The binder covers a surface of a Bradyrhizobium KTSC domain-containing protein where the edge of a β-sheet meets a pair of helical segments and the short loop between them. It is a nanobody (VHH), and residues are numbered sequentially along each chain as shown, not by an antibody scheme. All structures here are computed models of the target with the binder, and every binding outcome is a prediction drawn from them, not a measurement.

Target sequence: MRSSSVSAVGYDDQAKVLAVQFVNGSEYHYLAVPKPLFEGLKAAPSVGTYLNAYIKDAGYQFRRVR

Starting binder: EVQLVESGGGLVQPGGSLRLSCAASRFNIRNYEMYWVRQAPGKGLEWVSEISRDGNYTKYPDSVKGRFTISRDNAKNTLYLQMNSLRPEDTAVYYCAAQQYTRRGFFIILLGSYRGQGTLVTVSS

This is the structural model for those sequences.
Amino acid sequence: MRSSSVSAVGYDDQAKVLAVQFVNGSEYHYLAVPKPLFEGLKAAPSVGTYLNAYIKDAGYQFRRVR
Amino acid sequence: EVQLVESGGGLVQPGGSLRLSCAASRFNIRNYEMYWVRQAPGKGLEWVSEISRDGNYTKYPDSVKGRFTISRDNAKNTLYLQMNSLRPEDTAVYYCAAQQYTRRGFFIILLGSYRGQGTLVTVSS
């Protein structure tokens, strides 16, 4: 059972951009995200909780793409 | 109810070894990428190992590479972490996690996940 918030994730290692798609169809890109944070997100007990605690609350700049 | 149960944690001296186990019930790990993660006191969650569904690919961060070995026994529905040359900085609660996903180009599509309650590893003289 996935969270109702996050449906997919992707990571561009060259650009250091984390892309997050949500169940409602929206997509956000988080900038300057180190690769270890992406690896942690994939392994997290809750992807949404990890995103909030270690990426959103850490203050990474982001852009809504959809 | 789906459950992952870690075991094998304990107190060990620096330089020692421990073998962690993670037994799954009510789902089959063969369909899941499996992970070990840890959380040291006052620290964030740190990924420490990943293993593919068939066991052919493993990954480790530099902090544990060469010292830790992840393995799986799909017939026994069990994931393992062999930890050698333990250091005080390896002290943490260790969790196993299962992630089912499929890759669609750039994106990993999340299909389901399970997590354990953790087992404490303390490395101290």
């Amino acid at each position: 059972m996935r969270s109702s918030s996050v449906s997919a994730v992707g990571y561009d290692d060259q650009a250091k951009v984390l892309a997050v798609q949500f169940v409602n169809g929206s997509e956000y890109h988080y900038l300057a995200v180190p690769k270890p944070l992406f690896e942690g997100l994939k392994a997290a007990p809750s992807v949404g909780t990890y995103l909030n605690a270690y990426i959103k609350d850490a203050g990474y700049q982001f852009r809504r793409v959809r | 109810e789906v459950q992952l149960v870690e075991s094998g944690g304990g107190l060990v001296q620096p330089g020692g070894s421990l073998r962690l186990s993670c037994a799954a019930s009510r789902f089959n790990i063969r369909n899941y990428e499996m992970y070990w993660v840890r959380q040291a006191p006052g620290k964030g969650l740190e990924w420490v190992s990943e293993i593919s569904r068939d066991g052919n690919y493993t990954k480790y961060p530099d902090s544990v590479k060469g010292r830790f070995t992840i393995s799986r026994d799909n017939a026994k529905n069990t994931l393992y972490l062999q930890m050698n040359s333990l250091r005080p900085e390896d002290t943490a609660v260790y969790y196993c996690a299962a992630q089912q996903y499929t890759r669609r180009g750039f994106f990993i599509i999340l299909l389901g996940s399970y997590r354990g309650q953790g087992t404490l590893v303390t490395v101290s003289s």

In the starting model, the binder's CDR3 runs along the target strand from Ser7 to Asp12, while CDR1, CDR2 and framework residues face the helical region between Glu39 and Tyr54. Each step edits the template, meaning the best design so far, and is judged against it.

The first step, Leu110Met in CDR3, leaves predicted affinity essentially unchanged. Leu110 forms a backbone hydrogen bond with target Ser7 and rests against Val6, Ser7 and Val47. Methionine, similarly nonpolar but unbranched, keeps the bond and the packing at Ser7 while giving up both valines, and binder Phe107 loses contact with target Glu27. These contacts seem dispensable here, but with nothing gained the template retains leucine.

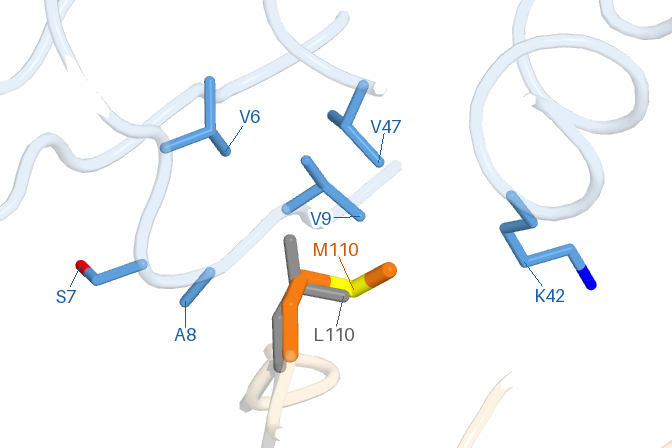
Leu110Met is shown with the old side chain in gray, the new one in orange, and target residues, including Val6, Ser7 and Val47, in blue. The close-ups each come from a single predicted structure, whose polar contacts are dashed; the text follows the consensus of the predictions, so the two can differ.

With Tyr35Ile in CDR1, the nanobody is predicted to bind more weakly. The tyrosine lies against Ala43 at the end of a target helix. The variant cannot be placed reliably, so its contacts are unknown, but a shorter, β-branched side chain may fail to cover the alanine as a flat ring does. Tyr35 stays.

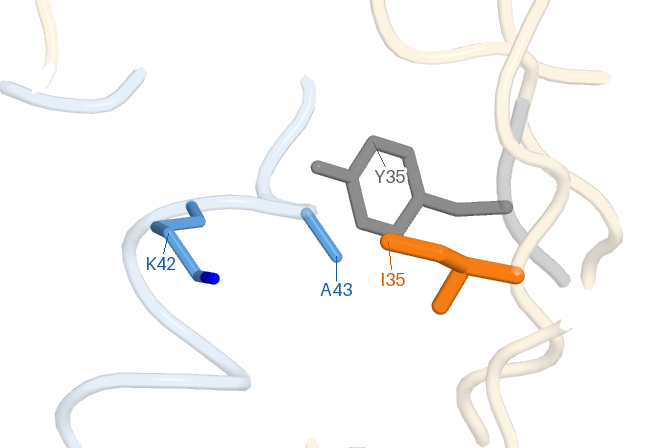
Tyr35Ile is shown beside target Lys42 and Ala43.

Phe106His, in CDR3, is predicted to destabilize the complex. Phe106 spreads over target Gly10, Tyr11, Asp12 and Ala19, where the small glycine and alanine leave room for a ring to approach the sheet. No dependable binding arrangement emerges for histidine, whose smaller, more polar ring is probably costlier to bury on this patch. The edit is dropped.

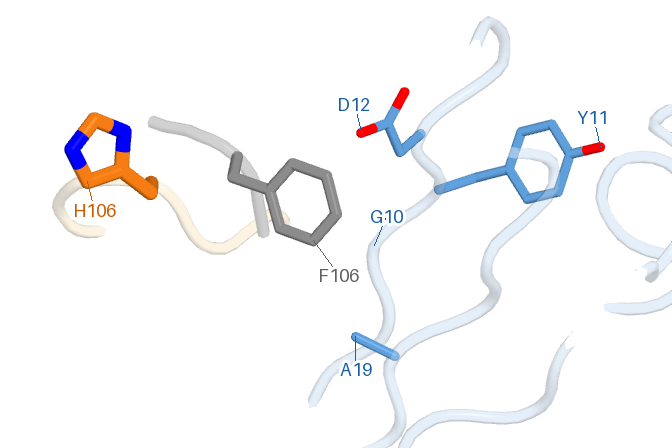
Phe106His is laid onto the template's pose, with target Gly10, Tyr11, Asp12 and Ala19.

When Phe106Tyr and Phe107Leu are made together, predicted affinity decreases sharply. In the template, Phe107 extends the cover provided by Phe106, touching target Ala8, Val9, Gly10, Ala19, Gln21 and Glu27. The variant's position on the target is uncertain. An added hydroxyl at 106 and the loss of a ring at 107 could each disturb the fit, and this step does not separate them. Neither is kept.

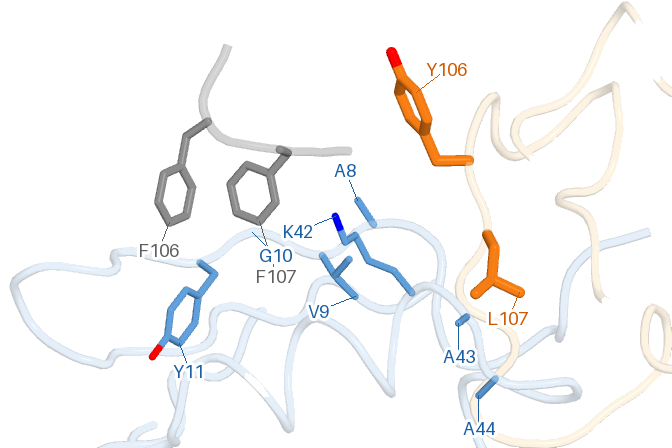
Phe106Tyr and Phe107Leu are superimposed on the template's pose, near target Ala8 to Tyr11 and Lys42 to Ala44.

The Leu110Asn variant is predicted to bind far more weakly. Asparagine is close to leucine in size, but brings a polar amide to a site bordered by target Val6 and Val47. The modeling yields no trustworthy complex. Given that methionine is tolerated, the likely problem is burying an amide without suitable hydrogen-bond partners, and the template is unchanged.

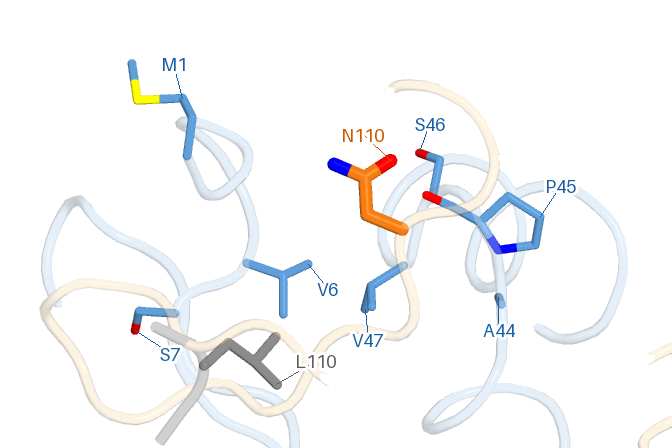
Leu110Asn is laid onto the template's pose, with target residues including Val6, Ser7 and Val47.

Predicted affinity also decreases with Gly112Val, further along CDR3. Gly112 only grazes target Met1, and the variant has no well-defined placement, so the contacts explain little. The loop may need glycine's small size or backbone freedom at this point. Glycine is retained.

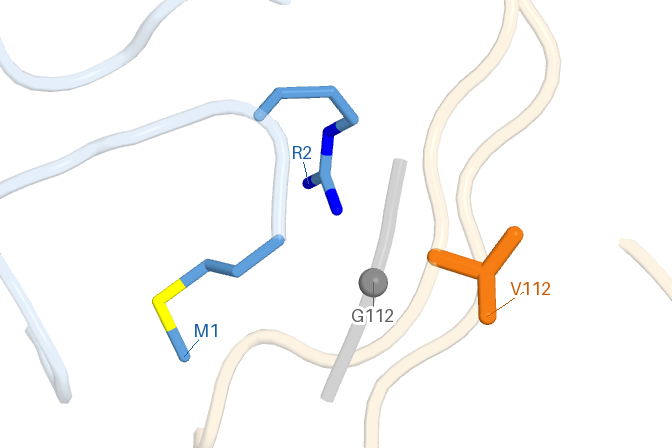
Gly112Val is shown near target Met1 and Arg2.

Combining Gln99Leu with Leu110Phe is predicted to destabilize the complex severely. Binder Gln99 hydrogen bonds to the backbone of target Lys42, which a leucine side chain cannot do, and a rigid ring at 110 may crowd the space by target Val6, Ser7 and Val47. Either edit could be responsible, and there is no reliable model of the variant to inspect. Both are discarded.

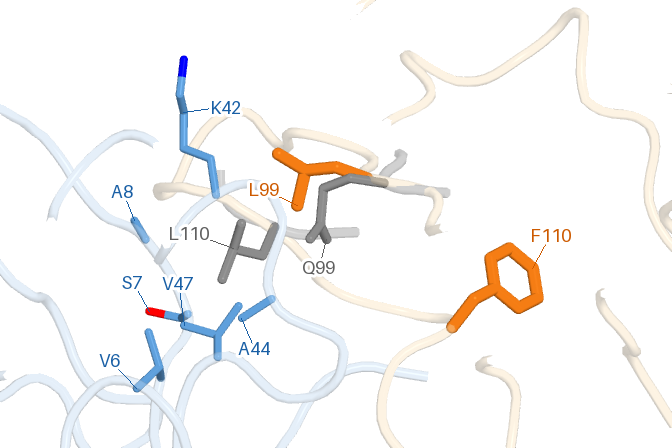
Gln99Leu and Leu110Phe are overlaid on the template's pose, with target residues including Ser7, Lys42, Ala44 and Val47.

Ile108Ala brings a large decrease in predicted affinity. Ile108 links two parts of the target, pairing its backbone with Val9 in the strand while leaning on Lys42 in the helix. Alanine could in principle keep the backbone bond, yet the variant finds no convincing position. The loss of nonpolar bulk, perhaps with isoleucine's preference for an extended backbone, is a plausible cause. Ile108 remains.

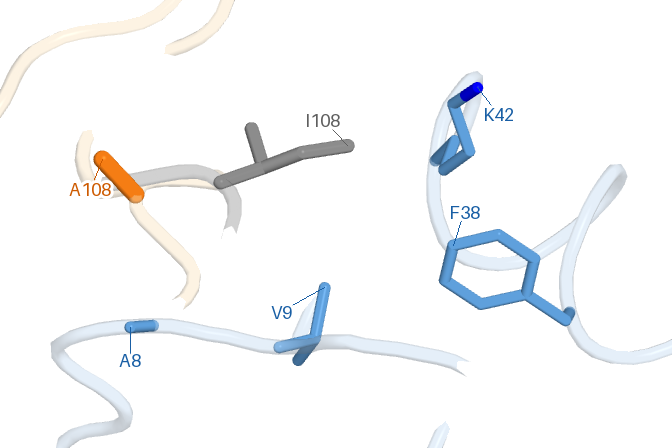
Ile108Ala is shown with target Ala8, Val9, Phe38 and Lys42.

With Leu110Val the binder is predicted to bind more weakly, although the penalty is smaller than for asparagine. The variant's contacts cannot be assigned with confidence. Valine preserves nonpolar character but is a carbon shorter, and may not reach target Val6 and Val47 as leucine does. The edit is not adopted.

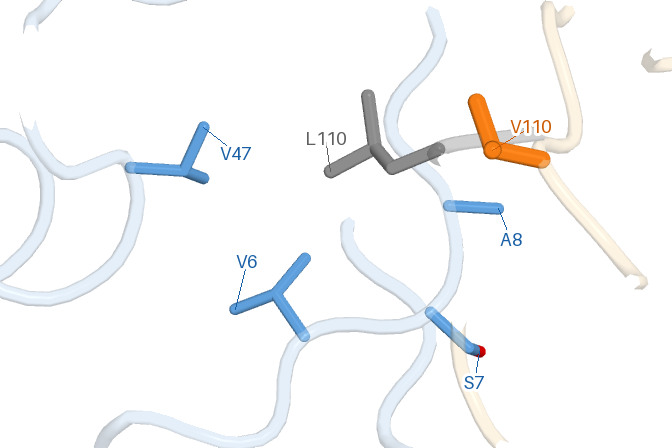
Leu110Val is shown with target Val6, Ser7, Ala8 and Val47.

With Tyr101Gln in CDR3, predicted affinity increases. Neither tyrosine nor glutamine makes a persistent contact with the target in these models. Elsewhere, binder Lys59 comes to rest against target Glu39, and Leu110 gives up its packing against target Ser7. The contacts offer no direct explanation, though removing a bulky ring may let the loop settle differently. This variant becomes the template.

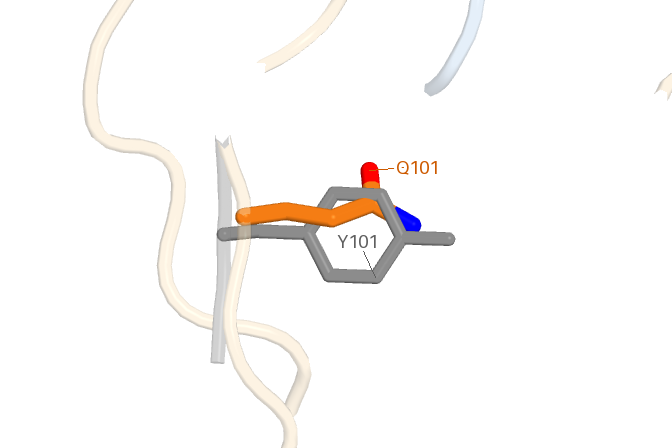
Tyr101Gln is shown with no target residue near enough to be drawn.

Glu50Gln, in CDR2, is predicted to destabilize the complex greatly. In the current template, Glu50 has mixed surroundings: it lies near the like charge of target Glu39 but forms a salt bridge with target Lys42. A neutral amide would remove both the repulsion and the bridge. It may be that glutamine offers too little in exchange for the bridge, but the variant is too uncertainly placed to tell. The edit is set aside.

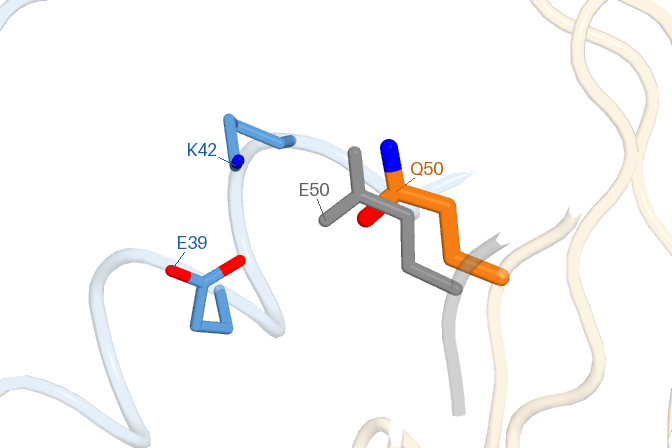
Glu50Gln is shown with target Glu39 and Lys42.

Leu110Met, now made in the presence of Gln101, gives a design predicted to bind more tightly. Leucine in this template touches target Val47, whereas methionine lies along Ser7 and Val9, and both keep the backbone bond to Ser7. Nearby, binder Gln99 shifts its hydrogen bonding from the backbone of target Lys42 to that of Ala43 and Ala44, and Gln101 takes over at the Lys42 backbone. Binder Lys59 also no longer sits close to the like charge of target Lys42. The flexible methionine plausibly lets CDR3 seat its glutamines at the end of the helix, where backbone groups are free for hydrogen bonding. Since the same edit was neutral alongside Tyr101, its value appears to depend on position 101. Met110 is carried forward.

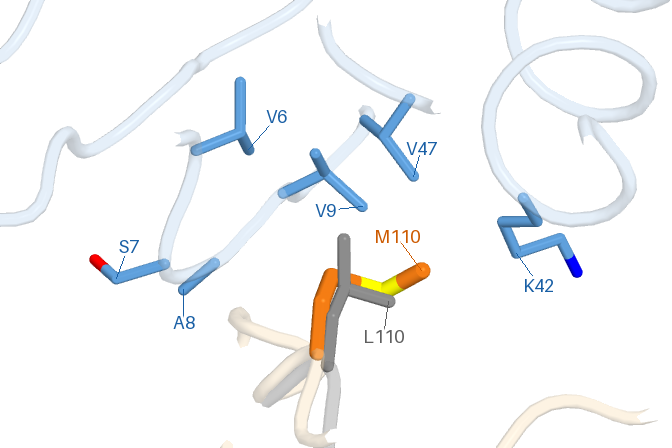
Leu110Met is shown with target Val6 to Val9, Lys42 and Val47.

The pair Glu50His and Thr102Arg is predicted to stabilize the complex. Replacing Glu50 removes the repulsion with target Glu39 along with the salt bridge to Lys42, and histidine only brushes Glu39. Position 102 has no lasting target contact before or after, while binder Gln99 gains packing against target Lys42. The salt bridge is evidently not indispensable, yet relief of repulsion is an incomplete explanation, because glutamine also removed the charge, albeit in an earlier template. Histidine's shape, an indirect effect of arginine or the more positive overall charge could contribute. Neither edit can be credited alone, and both enter the template.

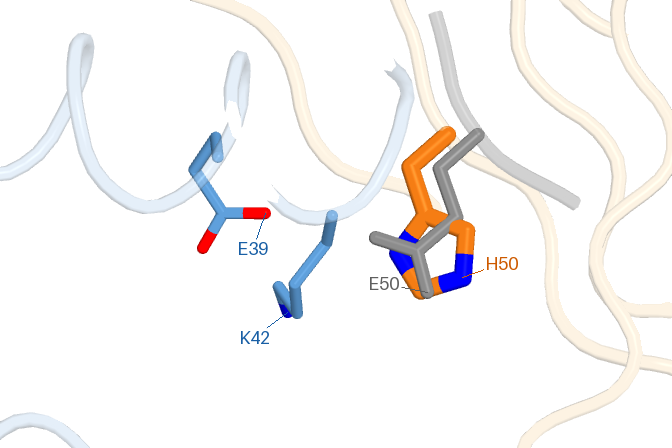
Glu50His is shown with target Glu39 and Lys42.

Predicted affinity decreases steeply with Phe107Leu and Ile108Leu. Leu107 still touches target Ala8 and Val9 but no longer covers Gly10, Ala19 and Gln21, while Leu108 preserves the backbone bond to Val9. Binder Gln99 loses its hold on target Ala43 and Ala44, and a new hydrogen bond from binder Arg104 to target Gln21 does not make up the difference. Reduced coverage of the sheet is a likely factor, although the altered branching at 108 may also matter. The template stands.

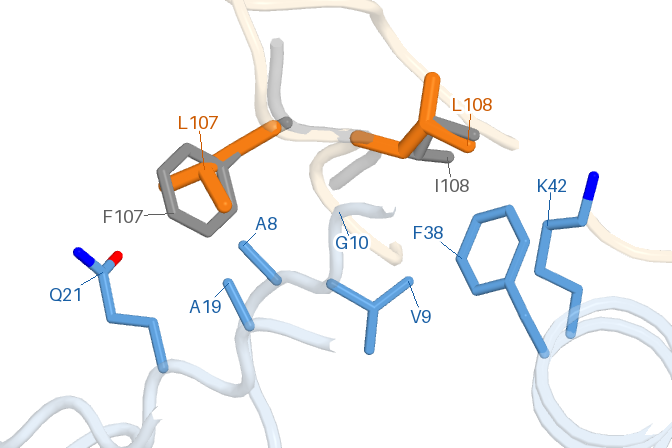
Phe107Leu and Ile108Leu are shown with target residues including Ala8, Val9, Gly10, Ala19 and Gln21.

A variant carrying Phe107Glu and Ile108Pro is predicted to bind much more weakly. The binder sits differently in this model: Glu107 takes over the backbone bond to target Val9 and lies against Lys42, while Pro108 barely reaches Ser7 and Ala8. Proline lacks the backbone NH used in strand pairing, and glutamate replaces a ring with a charge, so either could drive the rearrangement. Both edits are rejected.

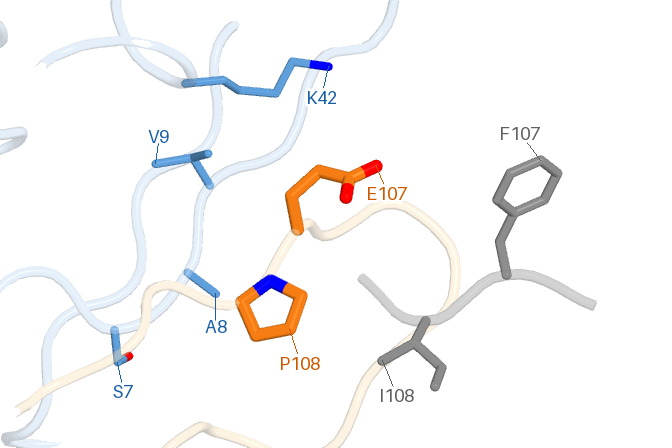
Phe107Glu and Ile108Pro are shown with the template laid onto the variant's pose, beside target Ser7, Ala8, Val9 and Lys42.

Ile108Tyr decreases predicted affinity. In this template, the only steady contact of Ile108 is its backbone bond with target Val9. Tyrosine keeps that bond and adds packing against target Phe38 and Lys42, so the contacts alone do not account for the result. The larger ring may fit awkwardly between strand and helix despite touching more of the target. Isoleucine is kept.

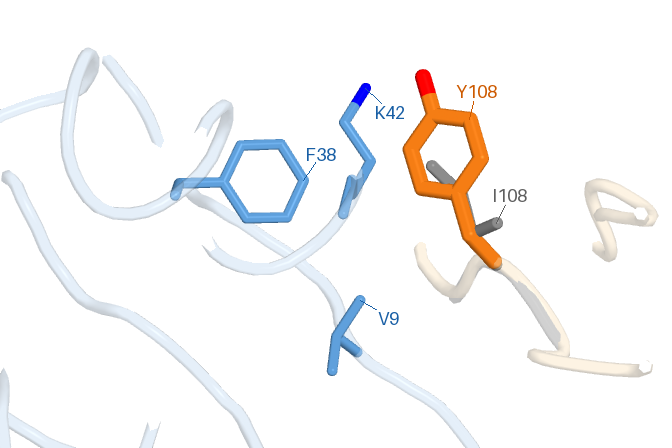
Ile108Tyr is shown with target Val9, Phe38 and Lys42.

On its own, Phe107Glu is predicted to destabilize the complex severely. The ring that covered target Ala8, Val9, Gly10, Ala19 and Gln21 is gone, and no credible binding mode takes its place. A carboxylate is probably expensive to bury on this uncharged patch. Glutamate thus incurs a large penalty even without a neighboring proline, and it is not retained.

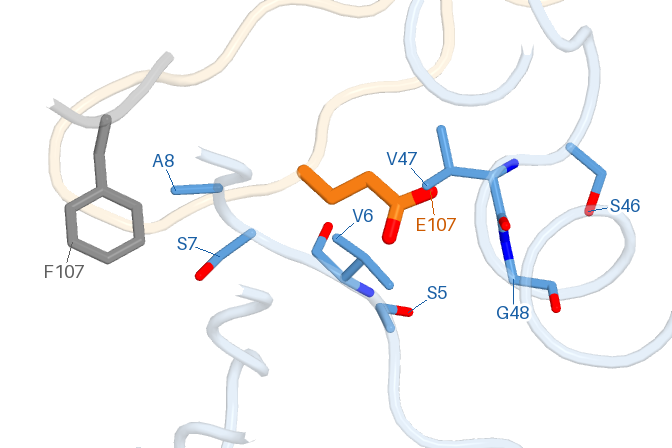
Phe107Glu is laid onto the template's pose, with target Ser5 to Ala8 and Ser46 to Gly48.

Phe107Asn likewise produces a large decrease in predicted affinity. The variant's placement is unresolved, but asparagine is neutral, so charge cannot be the whole difficulty at this position. Taken with the glutamate and leucine variants, the result suggests that the sheet around target Gly10 and Ala19 calls for a broad, flat, nonpolar side chain. Phe107 stays.

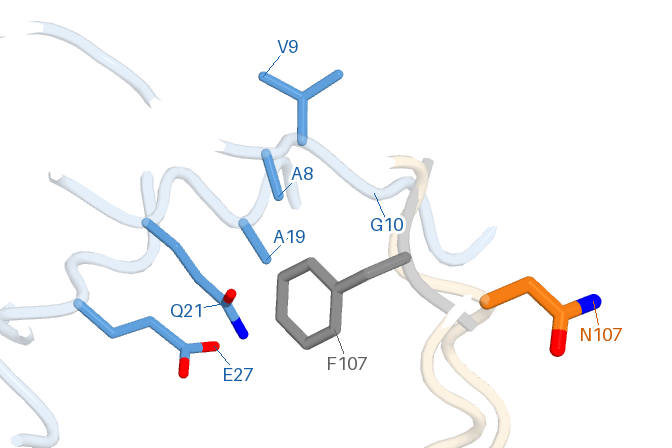
Phe107Asn is shown with target Ala8, Val9, Gly10, Ala19, Gln21 and Glu27.

With Phe106Leu and Ile108Val together, the nanobody is predicted to bind more weakly. Leu106 only skims target Val9, Gly10 and Tyr11, where phenylalanine lay across Gly10 to Asp12 and Ala19. Val108 keeps the backbone bond to target Val9 and touches Lys42. The thinner packing points toward position 106, though the two edits are not tested separately. Neither is adopted.

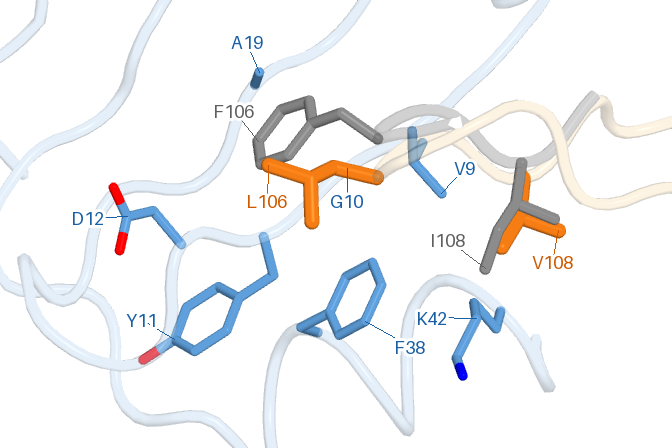
Phe106Leu and Ile108Val are shown with target Val9 to Asp12, Ala19, Phe38 and Lys42.

The best design overall carries Glu50His, Tyr101Gln, Thr102Arg and Leu110Met. It is predicted to bind far more tightly than the starting binder, and its interface is modeled with confidence.

Final binder: EVQLVESGGGLVQPGGSLRLSCAASRFNIRNYEMYWVRQAPGKGLEWVSHISRDGNYTKYPDSVKGRFTISRDNAKNTLYLQMNSLRPEDTAVYYCAAQQQRRRGFFIIMLGSYRGQGTLVTVSS

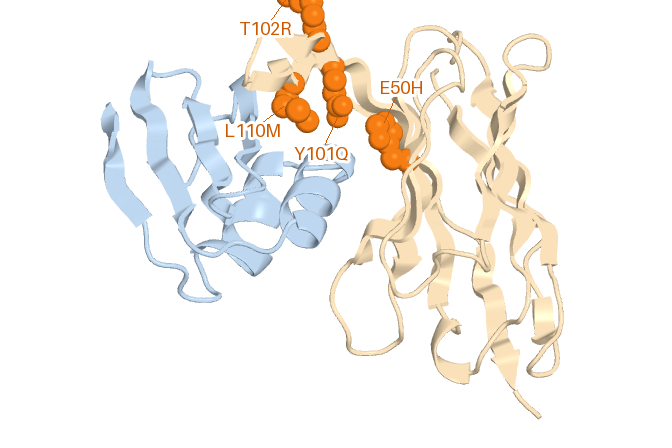
The whole final complex is shown with the target in pale blue, the binder in pale orange, and the side chains that differ from the start as orange spheres.

Against this target, the predictions favor a CDR3 that pairs with the edge of the sheet, through backbone bonds from binder positions 108 and 110 to target Val9 and Ser7, and that lays phenylalanines at 106 and 107 over target Gly10 and Ala19. Position 108 does best with a medium-sized nonpolar side chain, isoleucine outperforming both alanine and tyrosine. Position 110 suits a long, nonpolar, nonaromatic one, with methionine preferred once Gln101 is present.

On the helical side, the models favor glutamines at binder positions 99 and 101 to hydrogen bond with the target backbone from Lys42 to Ala44, and a tyrosine at 35 to cover Lys42 and Ala43. His50 and Arg102 are supported only as a pair. The final model also has binder Lys59 in a salt bridge with target Glu39, though near the like charge of Lys35, as well as binder Trp47 against target Pro36 and Glu39, Leu45 against Tyr54, and Ser113 and Arg115 at Pro45; none of these binder positions is varied. The predictions argue against polar or smaller replacements for the two phenylalanines, proline within the paired strand, a short or polar residue at 110, isoleucine at 35, valine in place of Gly112, and simply exchanging Glu50 for its amide.